# Changing a nanobody against an ABM domain-containing protein

The target was an ABM domain-containing protein from Actinomycetes.

Target sequence: MIRYRTKPDAADENQRLIEKVFAELAEARPDGLSYASYRLDDGVTFVHVVNGEGLLDLTAFQEFQRDLSDRLEGTPDREPAAQLGRYPV

Starting nanobody, numbered sequentially along its chain: EVQLVESGGGLVQPGGSLTLSCAASGFTSDILLMAWYRQAPGKKRELVAGINRGGRTNYMDSVKGRFTISRDNAKNSVYLQMNSLRAEDTAVYYCAAVAEDNTLRLYWGQGTLVTVSS

Predicted complex (target, then binder):
Amino acid sequence: MIRYRTKPDAADENQRLIEKVFAELAEARPDGLSYASYRLDDGVTFVHVVNGEGLLDLTAFQEFQRDLSDRLEGTPDREPAAQLGRYPV
Amino acid sequence: EVQLVESGGGLVQPGGSLTLSCAASGFTSDILLMAWYRQAPGKKRELVAGINRGGRTNYMDSVKGRFTISRDNAKNSVYLQMNSLRAEDTAVYYCAAVAEDNTLRLYWGQGTLVTVSS
């Protein structure tokens, strides 16, 4: 699990870049990757839950990362977590 | 003290070749991805090619078949072989890395200039 905040004026761009990642995933459909992303109700906090490999290989994800440092407010928190389950399957 | 140091840039004629190198030092965790970006004057920095720790590669469409990215994990180095160079490849080329260190951020080198001109 990864949690971070963006600057208020960067939150919409951050969301747009994440949405492009899911568009690439819908086409690529990599096996063994589980990925969910959330924008919290404060409008500036984002949470990513990732299990498996392949996310860093996506062109859209590398583009999301390109200017991430400029969008961030503070330091991201990363906590390793095991996936207990997923629904729908 | 994380550093990425590029080399190999220069002036080359259209159709020519160059090899860019980037050496990473000071990382205390694994480097998950190394990549080359480029920035032409007046343009945004763009992804050129990436390579993960296992050797899987990706390329922007306009360089496919002309550029080859490779990686030496023992030396923490990444290379970009650039062939059939065109004027539109003129840019400052930046090495970038993603580490397993909780930041999600790219680490950047200082850049190396490639000029393709007759």

Every structure described here, and every gain, loss or lack of change in affinity, was computed rather than measured.

## 1. Leu32Asn and Gly50Leu

Changing the binder's Leu32 to Asn in CDR1 and Gly50 to Leu in CDR2 was predicted to be deleterious. One change made a hydrophobic side chain polar, and the other added bulk where there had been no side chain. Neither this variant nor the starting design could be placed reliably on the target, so contacts could not explain the result. The starting design remained the reference, the design against which the next step was judged.

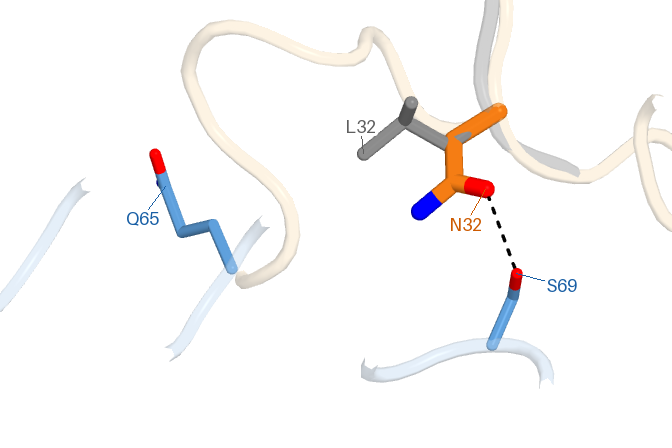
Leu32Asn with target Gln65 and Ser69, the old binder laid onto the new pose, showing the old side chain in gray, the new one in orange and target residues in blue. The close-ups each come from a single predicted structure, whose polar contacts are dashed; some don't hold up in repeat predictions, and the text doesn't count them.

## 2. Asn58Tyr and Thr103Ser

With Asn58Tyr in CDR2 and Thr103Ser in CDR3, predicted affinity decreased. A small amide had become an aromatic ring, and position 103 had lost a methyl group. The binding mode was again uncertain, leaving no structural explanation, and both changes were dropped.

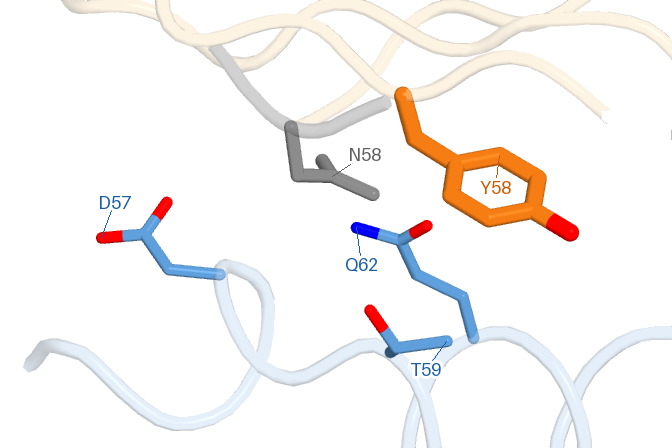
Asn58Tyr with target Asp57, Thr59 and Gln62.

## 3. Thr57Ser and Thr103Ile

The pairing of Thr57Ser in CDR2 with Thr103Ile in CDR3 was predicted to be beneficial. Unlike the starting design, this variant took up a well-defined position. Its Ile103 rested against target Ile2, on a strand, and Leu56, on a helix, while its backbone formed a hydrogen bond to target Gln65. Ser57 had no consistent partner on the target.

Isoleucine replaces threonine's hydroxyl with hydrocarbon, which suits such nonpolar neighbors. That made it the likelier contributor, although the step did not separate the two changes. Both were carried into the new reference.

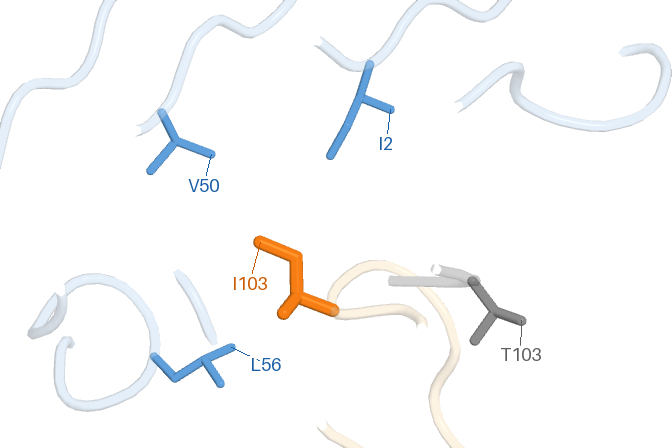
Thr103Ile with target Ile2, Val50 and Leu56, the old binder laid onto the new pose.

## 4. Leu33Gly and Ile103Val

Leu33Gly in CDR1, made together with Ile103Val, decreased predicted affinity. In the reference, Leu33 lay against target Gln62, and Ile103 against Ile2 and Leu56. The variant had no dependable placement. Both changes removed nonpolar surface, and glycine may also have loosened CDR1, so either could have been responsible. The reference was kept.

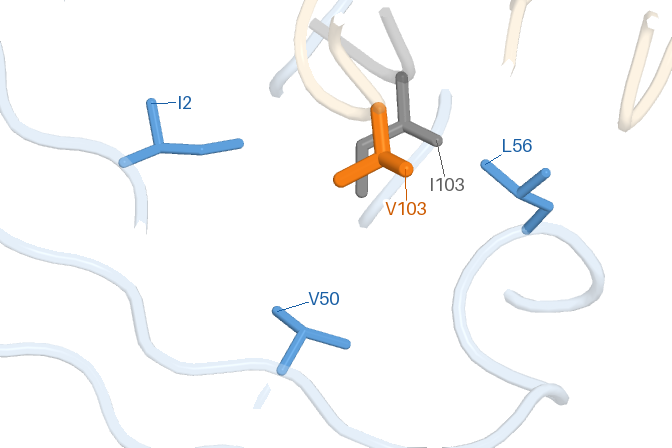
Ile103Val with target Ile2, Val50 and Leu56.

## 5. Leu104Arg and Leu106Ser

Two CDR3 changes, Leu104Arg and Leu106Ser, were predicted to be strongly deleterious. Leu104 had nestled among target Ile2, Tyr4, Leu68 and Pro76, and Leu106 had leaned on Gln65. Afterwards the complex could not be modelled with confidence. Burying a charge among largely nonpolar side chains is costly, and serine offers little packing surface, so both changes may have hurt. Neither was retained.

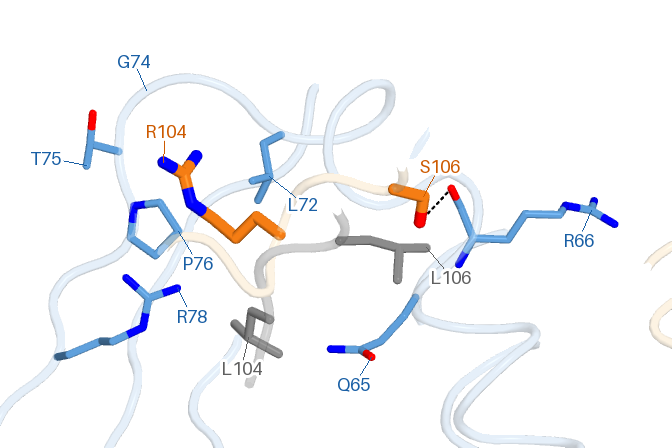
Leu104Arg and Leu106Ser with target residues including Gln65, Arg66, Pro76 and Arg78.

## 6. Leu32Val and Leu104Arg

When Leu104Arg was combined instead with Leu32Val, predicted affinity decreased sharply. Leu32 had packed against target Leu56, which the shorter valine might reach less well, but the variant's pose was too uncertain to tell. Arg104 was common to this step and the previous one, which cast suspicion on the charge without isolating its effect. The reference stood.

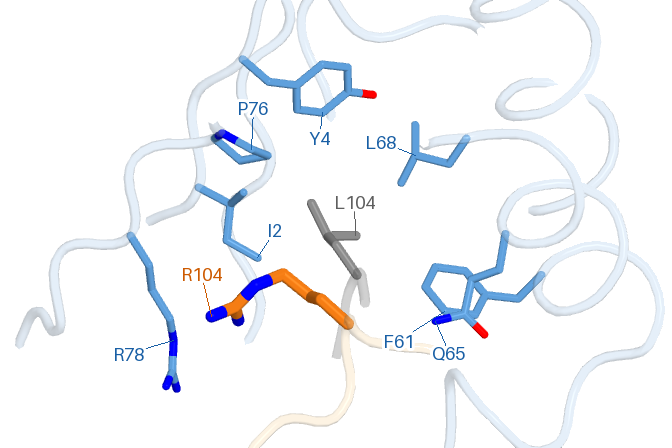
Leu104Arg with target residues including Ile2, Tyr4, Leu68 and Pro76.

## 7. Leu33Thr and Val98Phe

Leu33Thr in CDR1 and Val98Phe in CDR3 brought a large decrease in predicted affinity. Leu33 had contacted target Gln62 and Val98 had contacted Leu56, both in the helical part of the site. No reliable arrangement emerged for the variant. A phenyl ring may have been too large for the space valine filled, while threonine offered less reach than leucine at position 33. The pair was discarded.

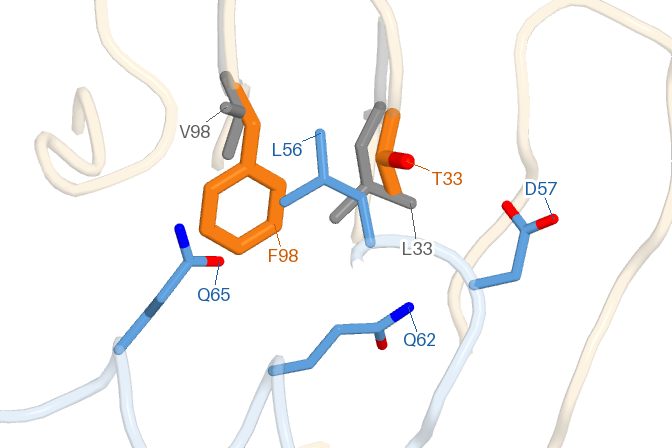
Val98Phe and Leu33Thr with target Leu56, Asp57, Gln62 and Gln65.

## 8. Arg53Ile

On its own, Arg53Ile in CDR2 was predicted to be neutral. Arg53 had only grazed Glu53 in a target loop, and isoleucine made no lasting contact. Opposite charges can look like an important pair, but a marginal encounter often contributes little, as it apparently did here. The reference kept its arginine.

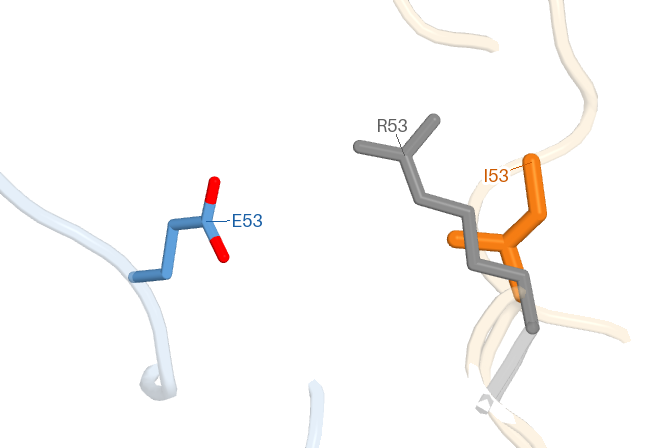
The binder's Arg53Ile with target Glu53.

## 9. Asn52Ser and Leu104Lys

The combination of Asn52Ser in CDR2 and Leu104Lys in CDR3 was predicted to be highly deleterious. Asn52 had both packed against target Asp57 and hydrogen-bonded to it, a distance serine might not span. Lysine, like arginine, put a charge where Leu104 had met the nonpolar patch around target Ile2 and Leu68. These remained inferences, since the variant lacked a trustworthy pose. It was set aside.

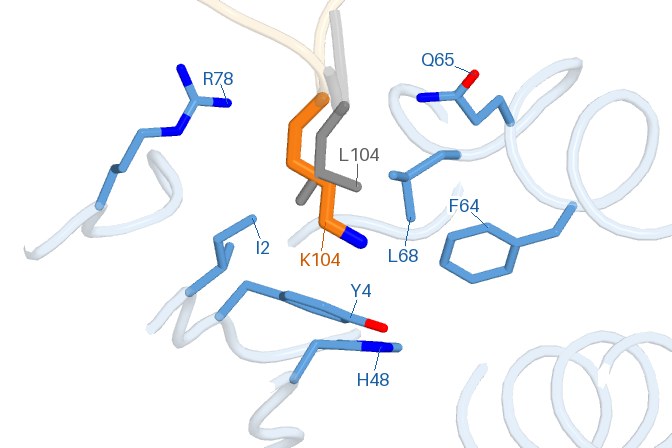
Leu104Lys with target residues including Ile2, Tyr4, Phe64 and Leu68.

## 10. Ile103Trp

Ile103Trp left predicted affinity about the same. Tryptophan preserved the packing against target Ile2 and Leu56 and the backbone hydrogen bond to Gln65, and it also reached Val50, Leu55 and Phe61. The site thus had room in the model for a much larger hydrophobic residue. The contacts did not explain why wider coverage brought no gain, though the cost of fitting the ring may have offset it. Ile103 stayed in the reference.

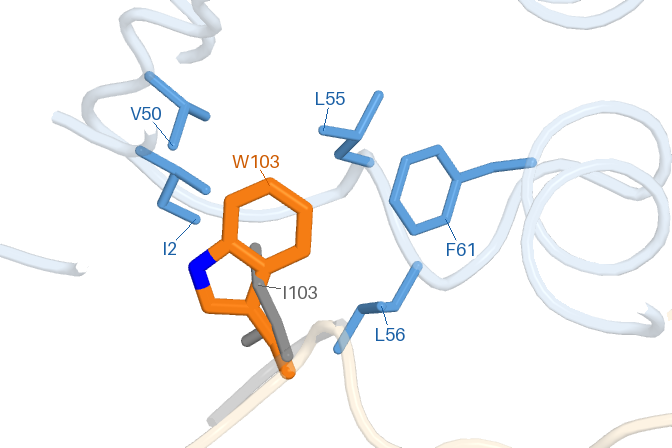
Ile103Trp with target Ile2, Val50, Leu55, Leu56 and Phe61.

## 11. Asp101Tyr and Leu104Asn

After Asp101Tyr and Leu104Asn, both in CDR3, predicted affinity decreased steeply. Asp101 had merely brushed target Arg78, whereas Leu104 had been surrounded by Ile2, Tyr4, Leu68 and Pro76. The variant could not be positioned with confidence and was dropped.

Asparagine is uncharged and close to leucine in size, suggesting that polarity, even without charge, was unwelcome at position 104. Each replacement there had come with a second change, however, so the evidence was indirect.

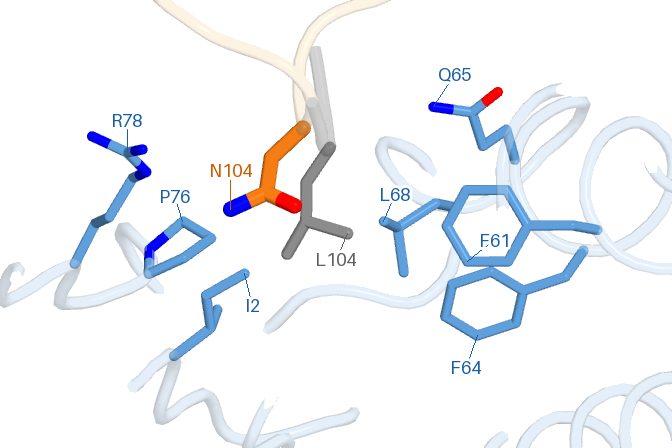
Leu104Asn with target residues including Ile2, Phe64, Leu68 and Pro76.

## 12. Arg56Lys and Ala99Thr

Arg56Lys in CDR2 and Ala99Thr in CDR3 together increased predicted affinity. Their own contacts gave no clear reason: lysine, like arginine, only skimmed target Asp57, and neither residue at position 99 engaged the target consistently. Elsewhere, binder Leu106 gained packing against target Arg66, perhaps through a small adjustment of CDR3. The design with both changes became the reference.

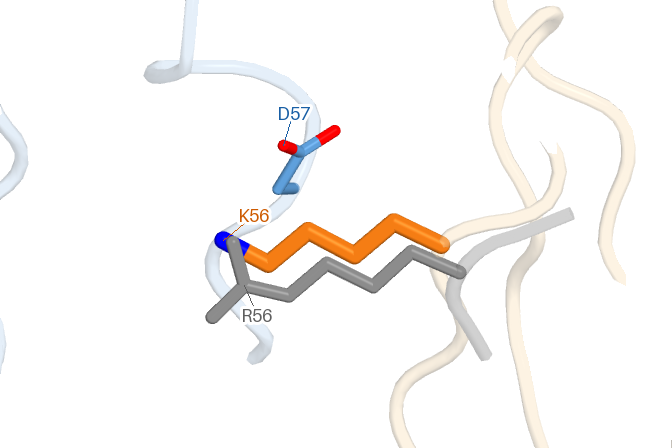
Arg56Lys with target Asp57.

## 13. Tyr59Asn

The single CDR2 change Tyr59Asn was predicted to be deleterious. The binder's tyrosine had made glancing contact with target Thr59, and asparagine made none that persisted. So small a loss hardly explained the result. The ring may instead have helped support the nanobody's own structure beside the interface. Tyr59 was retained.

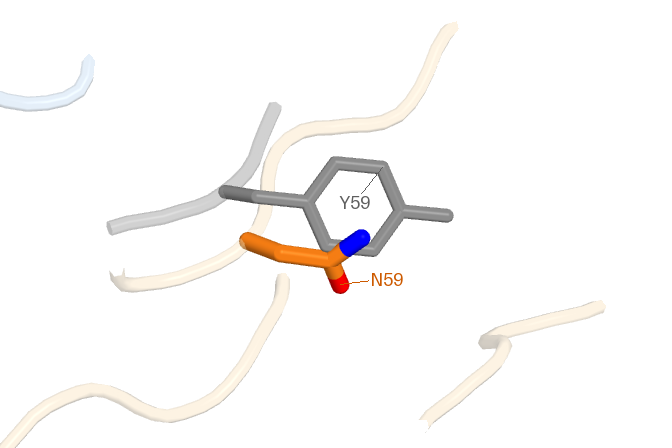
Tyr59Asn, with no target residue near enough to be drawn.

## 14. Ile103Ser and Leu106Ser

Introducing Ile103Ser and Leu106Ser greatly decreased predicted affinity. Ile103 had covered target Ile2 and Leu56, and Leu106 had lain along Gln65 and Arg66. With serines there, the binding mode became uncertain. Serine could in principle still make the backbone hydrogen bond from position 103 to target Gln65, so lost side-chain packing was the more plausible cause. The reference was unchanged.

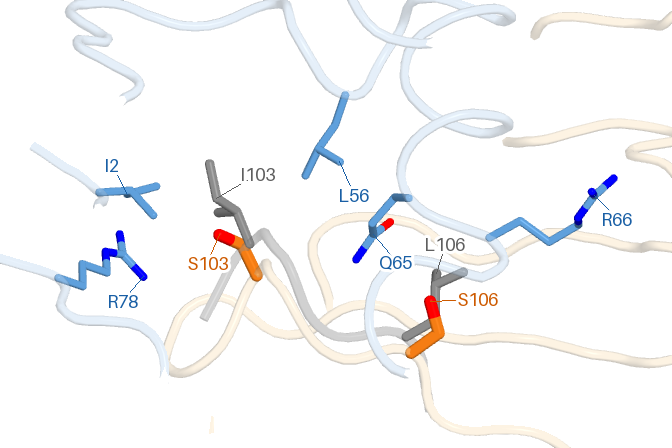
Ile103Ser and Leu106Ser with target Ile2, Leu56, Gln65, Arg66 and Arg78.

## 15. Gly50Leu

Tried alone this time, Gly50Leu was predicted to be deleterious. Glycine had been just within reach of target Gln62, and leucine made only light contact with Leu56 and Gln62. Meanwhile, binder Asn58 lost its hydrogen bonds to target Thr59 and Gln62. The added bulk probably kept CDR2 from settling against the helix, an example of how a change can act through a neighbor. The reference kept Gly50.

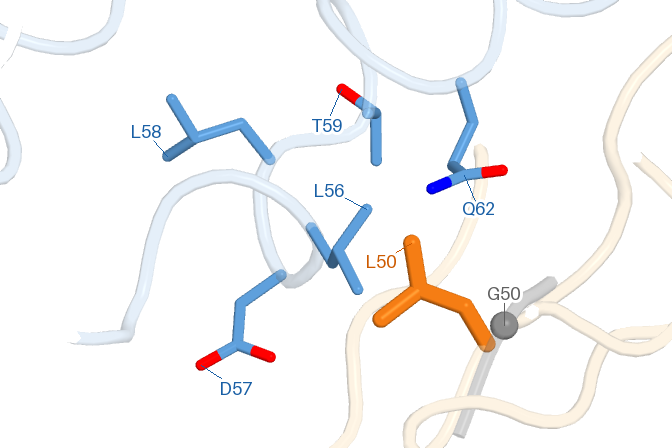
Gly50Leu with target residues including Leu56, Thr59 and Gln62.

## 16. Tyr59His and Glu100Tyr

For Tyr59His in CDR2 with Glu100Tyr in CDR3, the predicted effect was strongly deleterious. The original residues had made only faint contact, Tyr59 with target Thr59 and Glu100 with Arg78, and the variant had no reliable pose. Those contacts did not account for the size of the decrease. Losing an acidic group near the arginine may have added to a cost of replacing Tyr59. Neither change was kept.

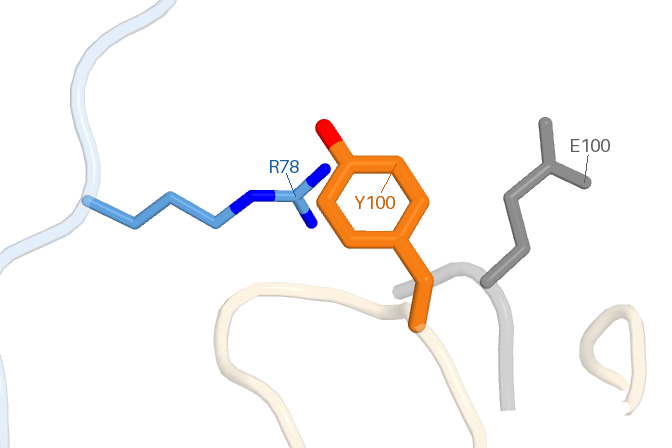
Glu100Tyr with target Arg78, the variant laid onto the earlier design's pose.

## 17. Asn52Tyr and Asp101Tyr

Asn52Tyr and Asp101Tyr led to a decrease in predicted affinity. In the reference, Asn52 packed against and hydrogen-bonded to target Asp57, and the backbone of Asp101 now bonded to Arg78. The variant's placement was unresolved. Bulky rings may have disturbed the geometry of either polar interaction, and both changes were left behind.

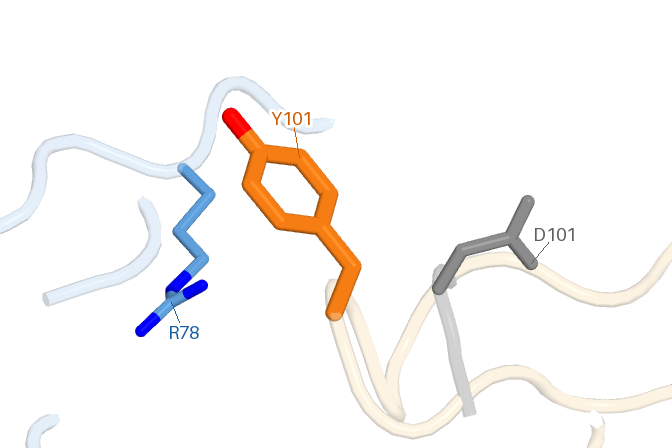
Asp101Tyr with target Arg78.

## 18. Val98Thr

Val98Thr in CDR3 was predicted to be strongly beneficial. Threonine maintained valine's packing against target Leu56 and added a hydrogen bond to Gln65. Nearby, binder Ile103 gained contact with target Val50, while Leu106 lost its packing against Arg66.

Threonine has nearly the shape of valine, with a hydroxyl in place of one methyl group. It probably suited this position because it could serve a nonpolar neighbor and a polar one without adding bulk. As the only change, it could be credited with the gain, and it entered the reference.

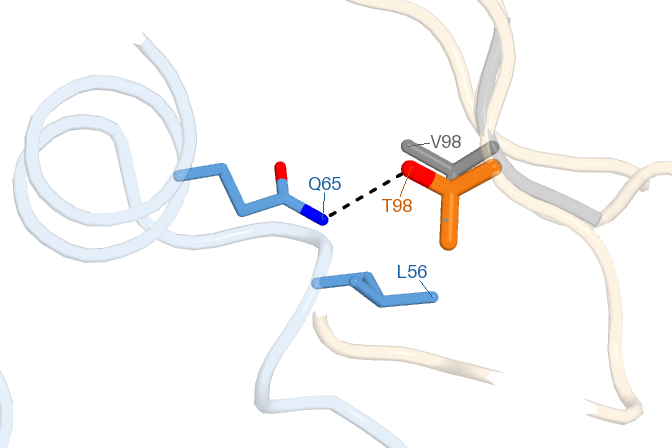
Val98Thr with target Leu56 and Gln65.

## 19. Arg53Pro and Lys56Asn

With Arg53Pro and Lys56Asn in CDR2, predicted affinity decreased. In the current reference, Lys56 formed a salt bridge with target Asp57, while Arg53 just reached Glu53. Neither replacement held a stable contact. Since removing Arg53 had been neutral in step 8, the lost salt bridge was a plausible cause, although proline might also have distorted the loop. The pair was not adopted.

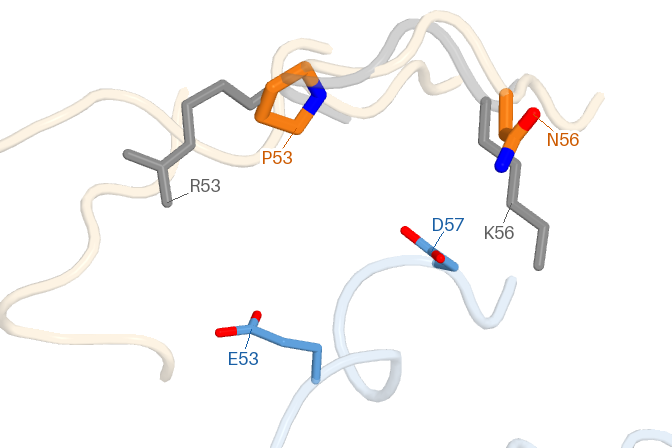
Lys56Asn and Arg53Pro with target Glu53 and Asp57.

## The final design and what the predictions favored

The best design was the reference from step 18, carrying Arg56Lys, Thr57Ser, Val98Thr, Ala99Thr and Thr103Ile. Its predicted affinity was far higher than that of the starting nanobody, and its interface was modelled with confidence.

Final sequence: EVQLVESGGGLVQPGGSLTLSCAASGFTSDILLMAWYRQAPGKKRELVAGINRGGKSNYMDSVKGRFTISRDNAKNSVYLQMNSLRAEDTAVYYCAATTEDNILRLYWGQGTLVTVSS

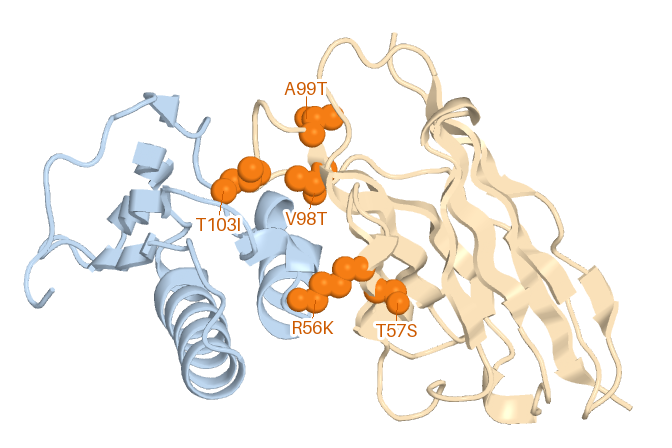
The whole final complex, with the target in pale blue, the binder in pale orange and the side chains that differ from the start as orange spheres.

The predictions favored hydrophobic CDR3 side chains against the target's nonpolar strand and helix residues. Binder Ile103 met target Ile2, Val50 and Leu56, and tryptophan had served about as well at that position. Leu104 sat against target Ile2, Tyr4, Phe64 and Leu68. Further packing came from binder Leu32 and Leu33 on target Leu56, Leu33 on Gln62, and Leu106 on Gln65. At position 98, the preferred residue was a compact threonine that could both touch target Leu56 and bond to Gln65.

Around this core, the favored CDR2 side chains were polar: Asn52 and a positively charged Lys56 for target Asp57, and Asn58 for Thr59 and Gln62, with Gly50 apparently leaving room for a close approach. The framework also took part, although no step tested it. Binder Leu47 lay against target Thr59, Gln62 and Glu63, and Tyr37 bonded to the backbone of Gln62. Binder Tyr37, Lys44, Trp108 and the backbone of Arg45 gathered around target Arg66, with Lys44 bringing a like charge close to it.

Single changes argued against a bulky leucine at binder position 50 and against trading Tyr59 for asparagine. Paired changes, with less certainty about the cause, argued against charged or polar residues at 104, smaller side chains at 33, 103 and 106, aromatic rings at 52, 98, 100 and 101, and loss of the charge at 56. Overall, the predictions favored keeping the hydrophobic center intact and placing closely fitting polar groups where the target offered them a partner.